# Editing a minibinder against an ArsR/SmtB family transcription factor

The target is an ArsR/SmtB family transcription factor from an unclassified *Campylobacter*.

Target sequence: MTELLKRISALNDETRIALTAFLIKNGPLCVCDMCRSFDMSQSRISRHLKILKEANLLKVKRVGTWAYYESNMDEELNKLIQSLDIPTPEFIQEEG

Starting binder: QSLEAYMREVFEEARELARRLEAAGEGELEGESEDAVMAFLMAGPRELQAIGNGLFQAMMEDDPAEKKEILDEAEALIREQLQ

Modelled complex:
């Protein structure tokens, strides 16, 4: 019950829905990939990622100082998010 | 020294690195905020991106032991670059 309310609250935001949809489609990704693709500062991205992480909707894998974020939602929730057709930005790959 | 003070110290070292690189023509540092420092490093080559990502992850981490471990790794990378 409390976990479900946390998940609903975390997803009650257009940017956070777009971030989860983006990660389902393109993950796992580092923070620089998300900042670049969404054209957002590290501070803005960190706030959204923290809310999603606290709701257990993301998981993080660390390799040294690098962290990669990906969806931590079951198959049904993944399909629901994708079915909402929320616009997501194009994944902008770094050129280096 | 508290973990918060340690994190501020590591960010100051990262800012010094960023300013040295800017003076050498290696990018533009747009301000003195933590965002500006991280953005500068993340726009650079992989070695600098590793530092920027480390600083970001240290800010995100709530577990003191994990946060210290991340900061130790980032600080080591910064010192390597400053040599």
């Amino acid at each position: 019950m409390t976990e479900l309310l946390k998940r609903i609250s975390a997803l009650n935001d257009e940017t956070r829905i777009a971030l989860t949809a983006f990660l389902i489609k393109n993950g796992p990704l580092c923070v620089c990939d998300m900042c670049r693709s969404f054209d957002m500062s590290q501070s803005r991205i960190s706030r959204h990622l923290k809310i999603l992480k606290e709701a257990n909707l993301l998981k993080v894998k660390r390799v040294g100082t690098w962290a990669y974020y990906e969806s931590n939602m079951d198959e049904e929730l993944n399909k629901l998010i994708q079915s909402l057709d929320i616009p997501t930005p194009e994944f902008i790959q770094e050129e280096g | 020294q508290s973990l918060e003070a340690y994190m501020r110290e590591v960010f100051e070292e990262a800012r010094e690195l960023a300013r040295r690189l800017e003076a050498a023509g290696e990018g533009e540092l747009e301000g003195e905020s933590e965002d500006a420092v991280m953005a500068f490093l993340m726009a650079g080559p992989r070695e600098l991106q590793a530092i920027g990502n480390g600083l970001f992850q240290a800010m995100m981490e709530d577990d003191p032991a994990e946060k210290k471990e991340i900061l130790d790794e980032a600080e080591a990378l910064i010192r390597e670059q400053l040599q």

All structures and effects on binding are computational predictions, not measurements.

## Arginine in place of Gln81

The binder's Gln81, in helix 4, makes no lasting target contact. Here arginine keeps predicted binding about steady. It also fails to engage the target, so the starting design remains the reference, the best design so far.

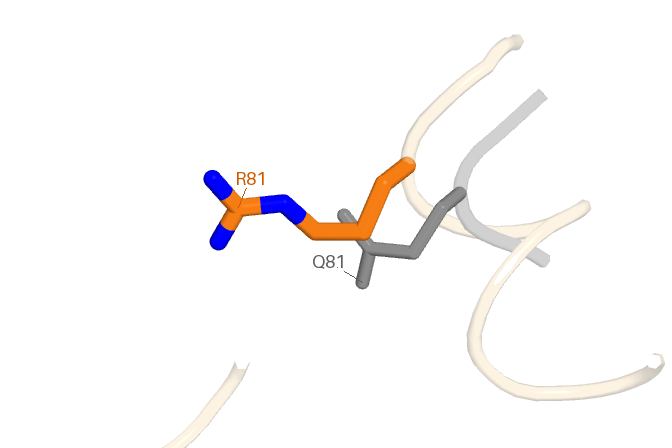
Arginine in place of Gln81, with no target residue near enough to draw; close-ups show old side chains gray, new ones orange and target residues blue. Here and below, any dashes link polar atoms that lie close in one sampled model; a bond that most other predictions lack is treated as absent in the text.

## Glutamine in place of Glu61

Glu61, in a binder loop, grazes the target's Lys53. The thing to know about glutamine here is that it leaves the modelled interaction essentially alone. The faint contact disappears, suggesting that it contributes little.

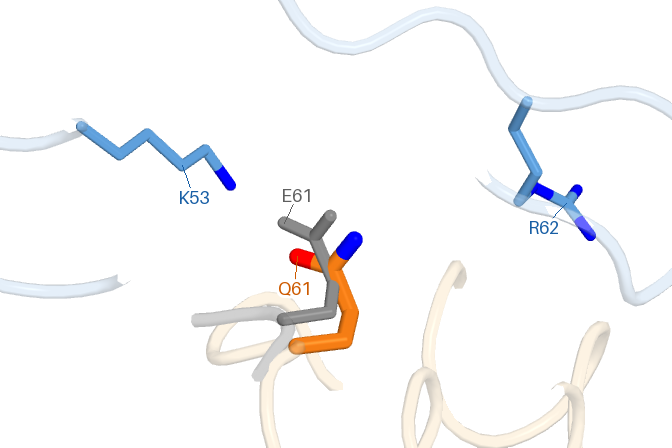
Glutamine in place of Glu61, with target Lys53 and Arg62.

## Serine in place of Ala39, methionine in place of Phe56

The binder's Ala39 (helix 2) brushes target Gln42, while Phe56 (helix 3) rests against target Val31, Gln42, Ser46 and Leu49. This pair is worth a look, because it impairs predicted binding. Serine keeps alanine's light contact, but methionine loses Ser46 and Leu49, and binder Asp35 loosens its hold on target Ser43. The broad aromatic ring probably fills this patch better, although neither edit is tested alone.

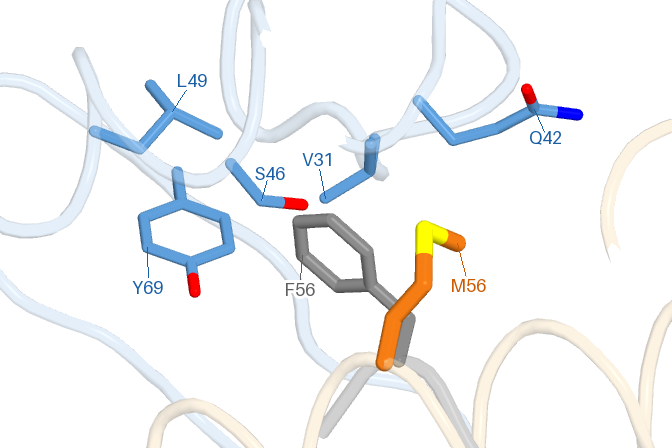
Methionine in place of Phe56, with target Val31, Gln42, Ser46 and Leu49.

## Leucine in place of Met42, arginine in place of Gln49

The binder's Met42 (helix 2) lies against target Val31 and Gln42, and Gln49 (helix 3) against target Trp66. Together these edits are expected to raise affinity, and both enter the reference. Leucine retains methionine's partners, while arginine adds target Cys32, though binder Asp35 lets go of target Ser43. Arginine's reach or leucine's less flexible hydrophobic side chain could account for the gain.

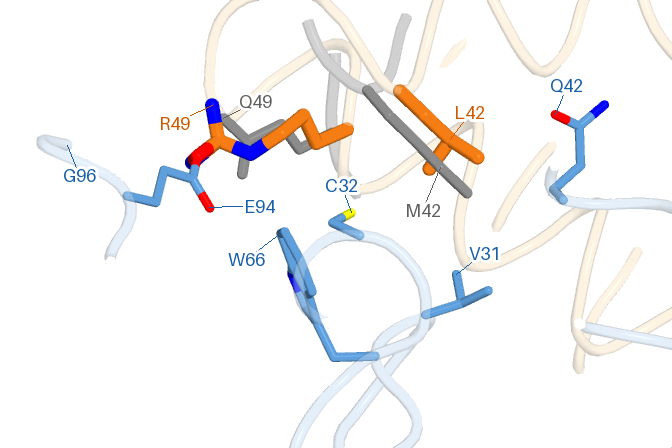
Leucine and arginine in place of Met42 and Gln49, with target Val31, Cys32, Gln42 and Trp66.

## Asparagine in place of Gln57

Gln57, in binder helix 3, touches target Ala67 and hydrogen-bonds to target Tyr69. Here asparagine holds computed binding roughly level, and the reference stands. The shorter amide keeps Ala67 and bonds to the backbone of target Thr65 instead, apparently an even trade.

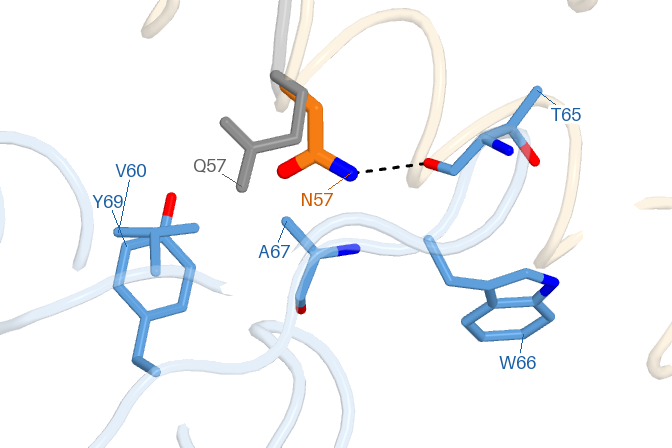
Asparagine in place of Gln57, with target Thr65, Ala67 and Tyr69.

## Alanine in place of Gln57

This variant removes the amide with which binder Gln57 reaches target Tyr69. The thing to know about alanine is that it strengthens the predicted interaction, so it joins the reference. It only skims target Ala67 and Tyr69, while binder Met60 gains a backbone hydrogen bond to target Lys53. A small side chain may let the helix settle better without burying a polar group.

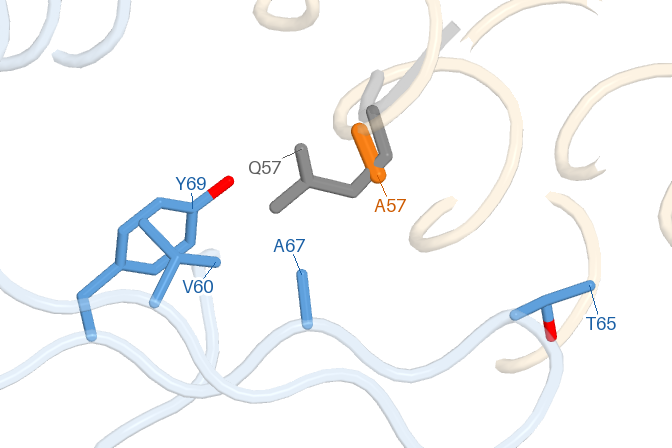
Alanine in place of Gln57, with target Ala67 and Tyr69.

## Glutamate in place of Ile70, histidine in place of Leu77

In binder helix 4, Ile70 leans on target Arg62 and Leu77 on target Thr65. The pair merits attention because it greatly impairs modelled binding. Histidine still meets Thr65, but glutamate hardly reaches Arg62. Binder Ala50 and Gly54 lose their backbone hydrogen bonds to Thr65, and binder Glu66 its salt bridge to Arg62. Hydrophobic packing here may hold those polar contacts in position.

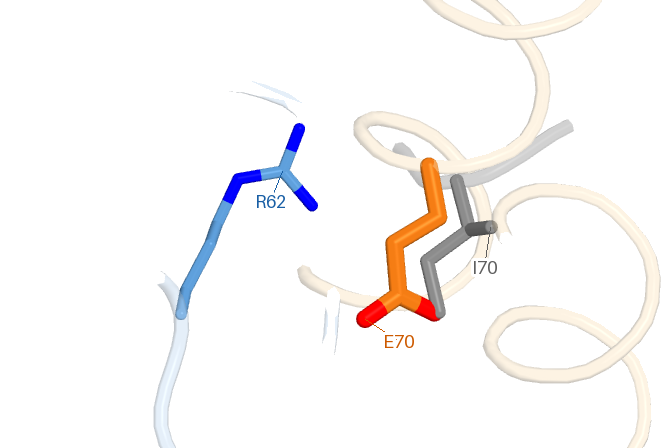
Glutamate in place of Ile70, with target Arg62.

## Glutamine in place of Asp35, glutamate in place of Ile70

In the reference, Asp35 (helix 2) hydrogen-bonds to target Gln42 and Ser43, and Ile70 supports target Arg62. These edits in the binder are expected to lower affinity sharply. The variant cannot be placed reliably on the target. Glutamate at 70 is common to two large losses, which implicates it without isolating it.

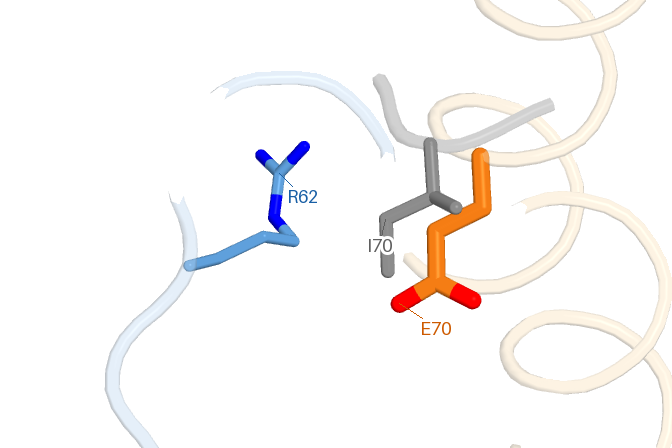
Glutamate in place of Ile70, overlaid on the earlier pose, with target Arg62.

## Aspartate in place of Ala57

The binder's Ala57 lightly touches target Ala67 and Tyr69. Here aspartate lowers predicted binding severely, leaving no dependable model of the complex. Since the similarly sized asparagine is tolerated, the likely cause is the cost of burying a negative charge.

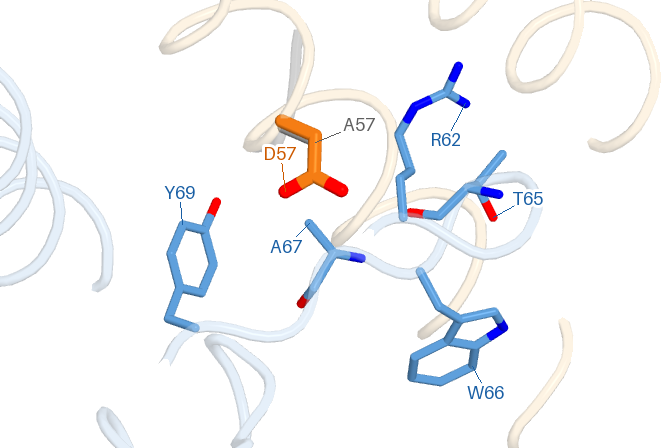
Aspartate in place of Ala57, overlaid on the earlier pose, with target Thr65, Ala67 and Tyr69.

## Serine in place of Ala50, asparagine in place of Leu77

The binder's Ala50 (helix 3) sits against target Trp66 and makes a backbone hydrogen bond to target Thr65, which binder Leu77 also contacts. The point about this pair is that it weakens the computed interaction. Serine keeps Trp66 but loses the bond, and asparagine scarcely meets Thr65. This target loop seems to prefer nonpolar neighbours, though either edit could be responsible.

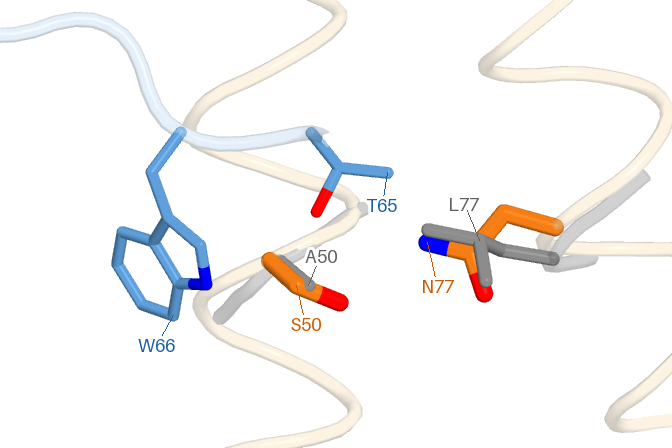
Serine and asparagine in place of Ala50 and Leu77, with target Thr65 and Trp66.

## Valine in place of Met60

Met60, in binder helix 3, covers target Ser46, Leu49 and Lys50, with a backbone bond to target Lys53. Valine is worth a look, because it hardly moves predicted binding; it is not retained. It exchanges Lys50 for target Tyr69 and loses the bond, while a new salt bridge from binder Glu61 to Lys53 may compensate.

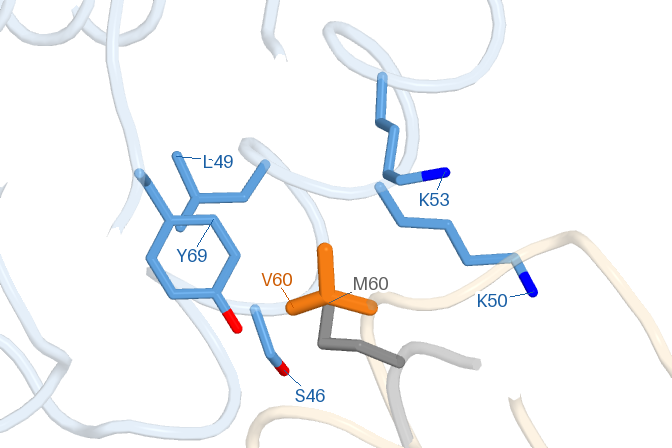
Valine in place of Met60, with target Ser46, Leu49, Lys50, Lys53 and Tyr69.

## Tyrosine in place of Glu61, glutamate in place of Leu77

Binder Glu61 just reaches target Lys53, and Leu77 rests on target Thr65. The two edits are expected to lower affinity. Tyrosine finds target Val60, but glutamate leaves Thr65, and binder Met60 loses its bond to Lys53. Losing leucine's nonpolar surface is again a plausible cause.

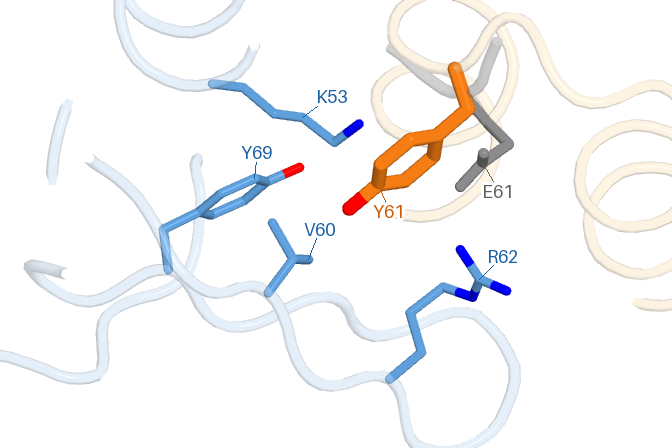
Tyrosine in place of Glu61, with target Lys53 and Val60.

## Valine in place of Met38, lysine in place of Glu61

The binder's Met38 (helix 2) presses on target Gln42, while Glu61 borders target Lys53. Here the edits lower predicted binding. The binder docks differently, with valine on target Ile8 and lysine at target Leu84. Shorter reach at 38 or charge repulsion at 61 might disfavor the original pose.

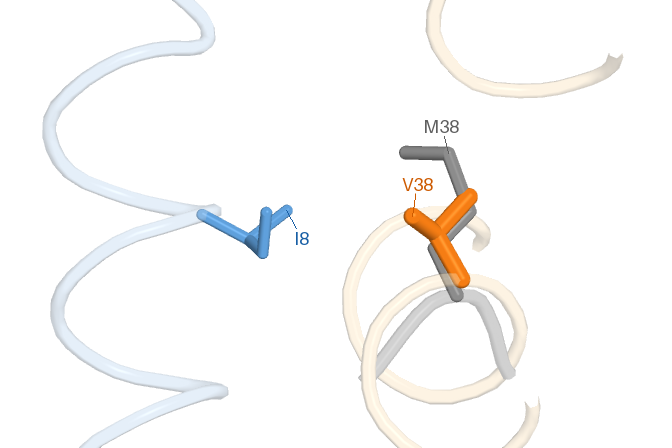
Valine in place of Met38, with the old binder overlaid on the new pose and target Ile8 drawn.

## Aspartate in place of Ala39, lysine in place of Met59

Binder Ala39 grazes target Gln42, and Met59 (helix 3) makes a backbone hydrogen bond to target Lys50. The thing to know about this pair is that it strengthens the modelled interaction, and both edits pass into the reference. Aspartate meets target Ser41 and bonds to the Gln42 backbone, while lysine bonds to target Gln42 and Ser46. These additions to a polar patch probably outweigh binder Asp35's lost backbone bond to Gln42, though their separate shares are unknown.

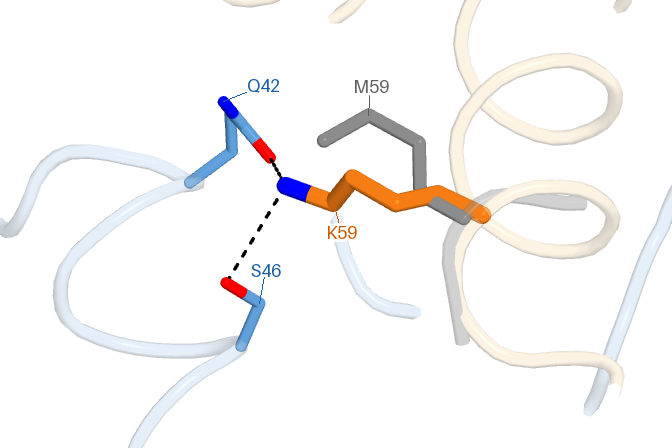
Lysine in place of Met59, with target Gln42 and Ser46.

## Lysine in place of Glu26, serine in place of Gly27

In a binder loop, Glu26 has no stable target partner and Gly27 skims target Lys50. The pair is instructive because it barely shifts computed binding. Neither new residue engages the target, and neither is kept.

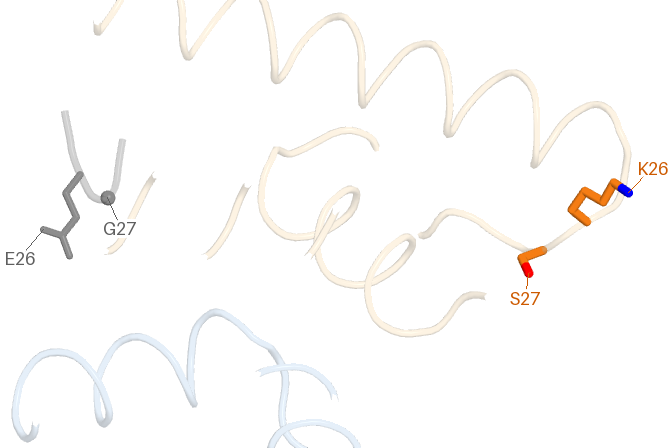
Lysine and serine in place of Glu26 and Gly27, with the old binder overlaid on the new pose and no target residue near enough to draw.

## Aspartate in place of Glu30, isoleucine in place of Glu73

The binder's loop residue Glu30 lacks a lasting contact, whereas Glu73 (helix 4) forms a salt bridge with target Arg62 and touches target Gly64. These edits are expected to leave affinity about intact, and the reference stands. Aspartate stays unengaged; isoleucine lies against target Gly64 and Thr65, perhaps offsetting the lost bridge.

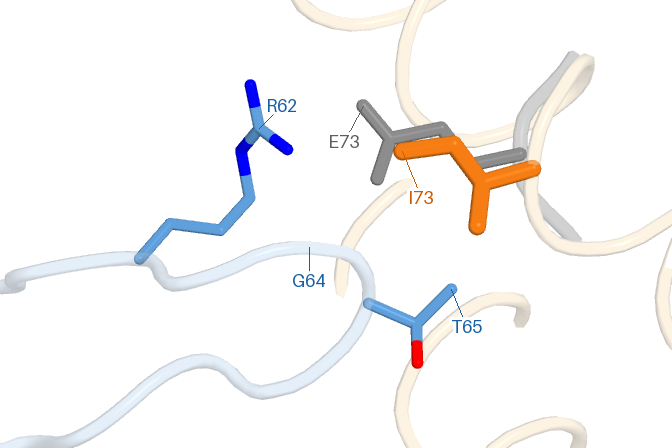
Isoleucine in place of Glu73, with target Arg62, Gly64 and Thr65.

## Phenylalanine in place of Met38, tyrosine in place of Lys59

Binder Met38 contacts target Gln42, and Lys59 hydrogen-bonds to target Gln42 and Ser46. Here the aromatic pair lowers predicted binding. Phenylalanine keeps Gln42, but tyrosine lies on target Ser46 and Lys50 without lysine's bonds, and binder Asp39 loses its bond to Gln42. Bulk seems a poor substitute for that polar network.

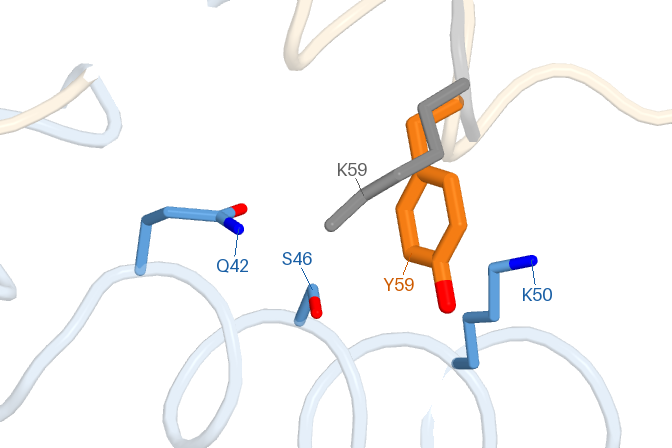
Tyrosine in place of Lys59, with target Gln42, Ser46 and Lys50.

## Histidine in place of Ala50

Binder Ala50 nestles against target Thr65 and Trp66. The thing to know about histidine is that it greatly weakens the predicted interaction. Although it hydrogen-bonds to both, binder Arg46 and Arg49 lose contact with Trp66. The larger ring probably disrupts the packing around that tryptophan.

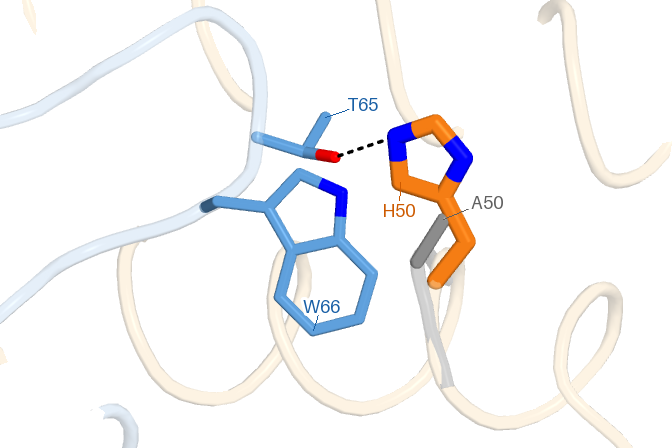
Histidine in place of Ala50, with target Thr65 and Trp66.

## The final design and what the target favors

The best design carries Asp39, Leu42, Arg49, Ala57 and Lys59, and is predicted to bind far better than the start, with a confidently modelled interface.

Final binder: QSLEAYMREVFEEARELARRLEAAGEGELEGESEDAVMDFLLAGPRELRAIGNGLFAAKMEDDPAEKKEILDEAEALIREQLQ

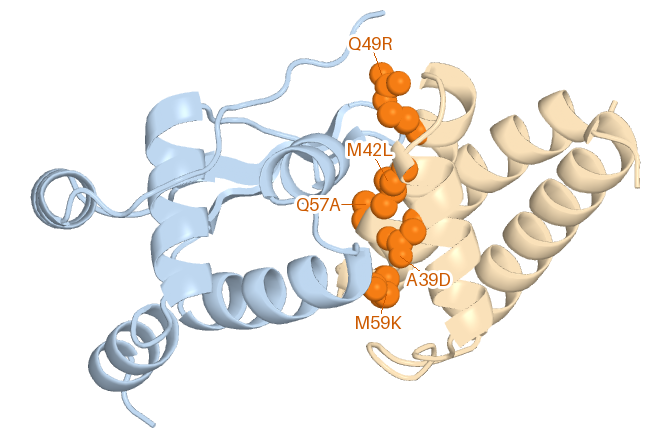
The final complex, with the target pale blue, the binder pale orange and side chains that differ from the start as orange spheres.

The predictions favor a close fit of binder helix 3 against the target. The binder's Arg46, Arg49, Ala50 and Asn53 surround target Trp66, with Arg49 also reaching target Cys32 and Glu94, while the backbones of binder Ala50 and Gly54 bond to target Thr65. Alanine does best of the residues tried at 50 and 57; bulk at the former and negative charge at the latter are best avoided.

Hydrophobic binder residues at 42, 56 and 60 cover the patch around target Val31 and Leu49, with an aromatic ring apparently preferred at 56 and valine tolerated at 60. Near target Gln42 and Ser46, the predictions favor hydrogen-bonding partners such as binder Asp39 and Lys59, with Met38 retained.

On the evidence of paired edits, binder positions 70 and 77 are best kept hydrophobic, leaving Glu66, Glu69 and the replaceable Glu73 to pair with target Arg62. Edits away from the interface offer little predicted benefit.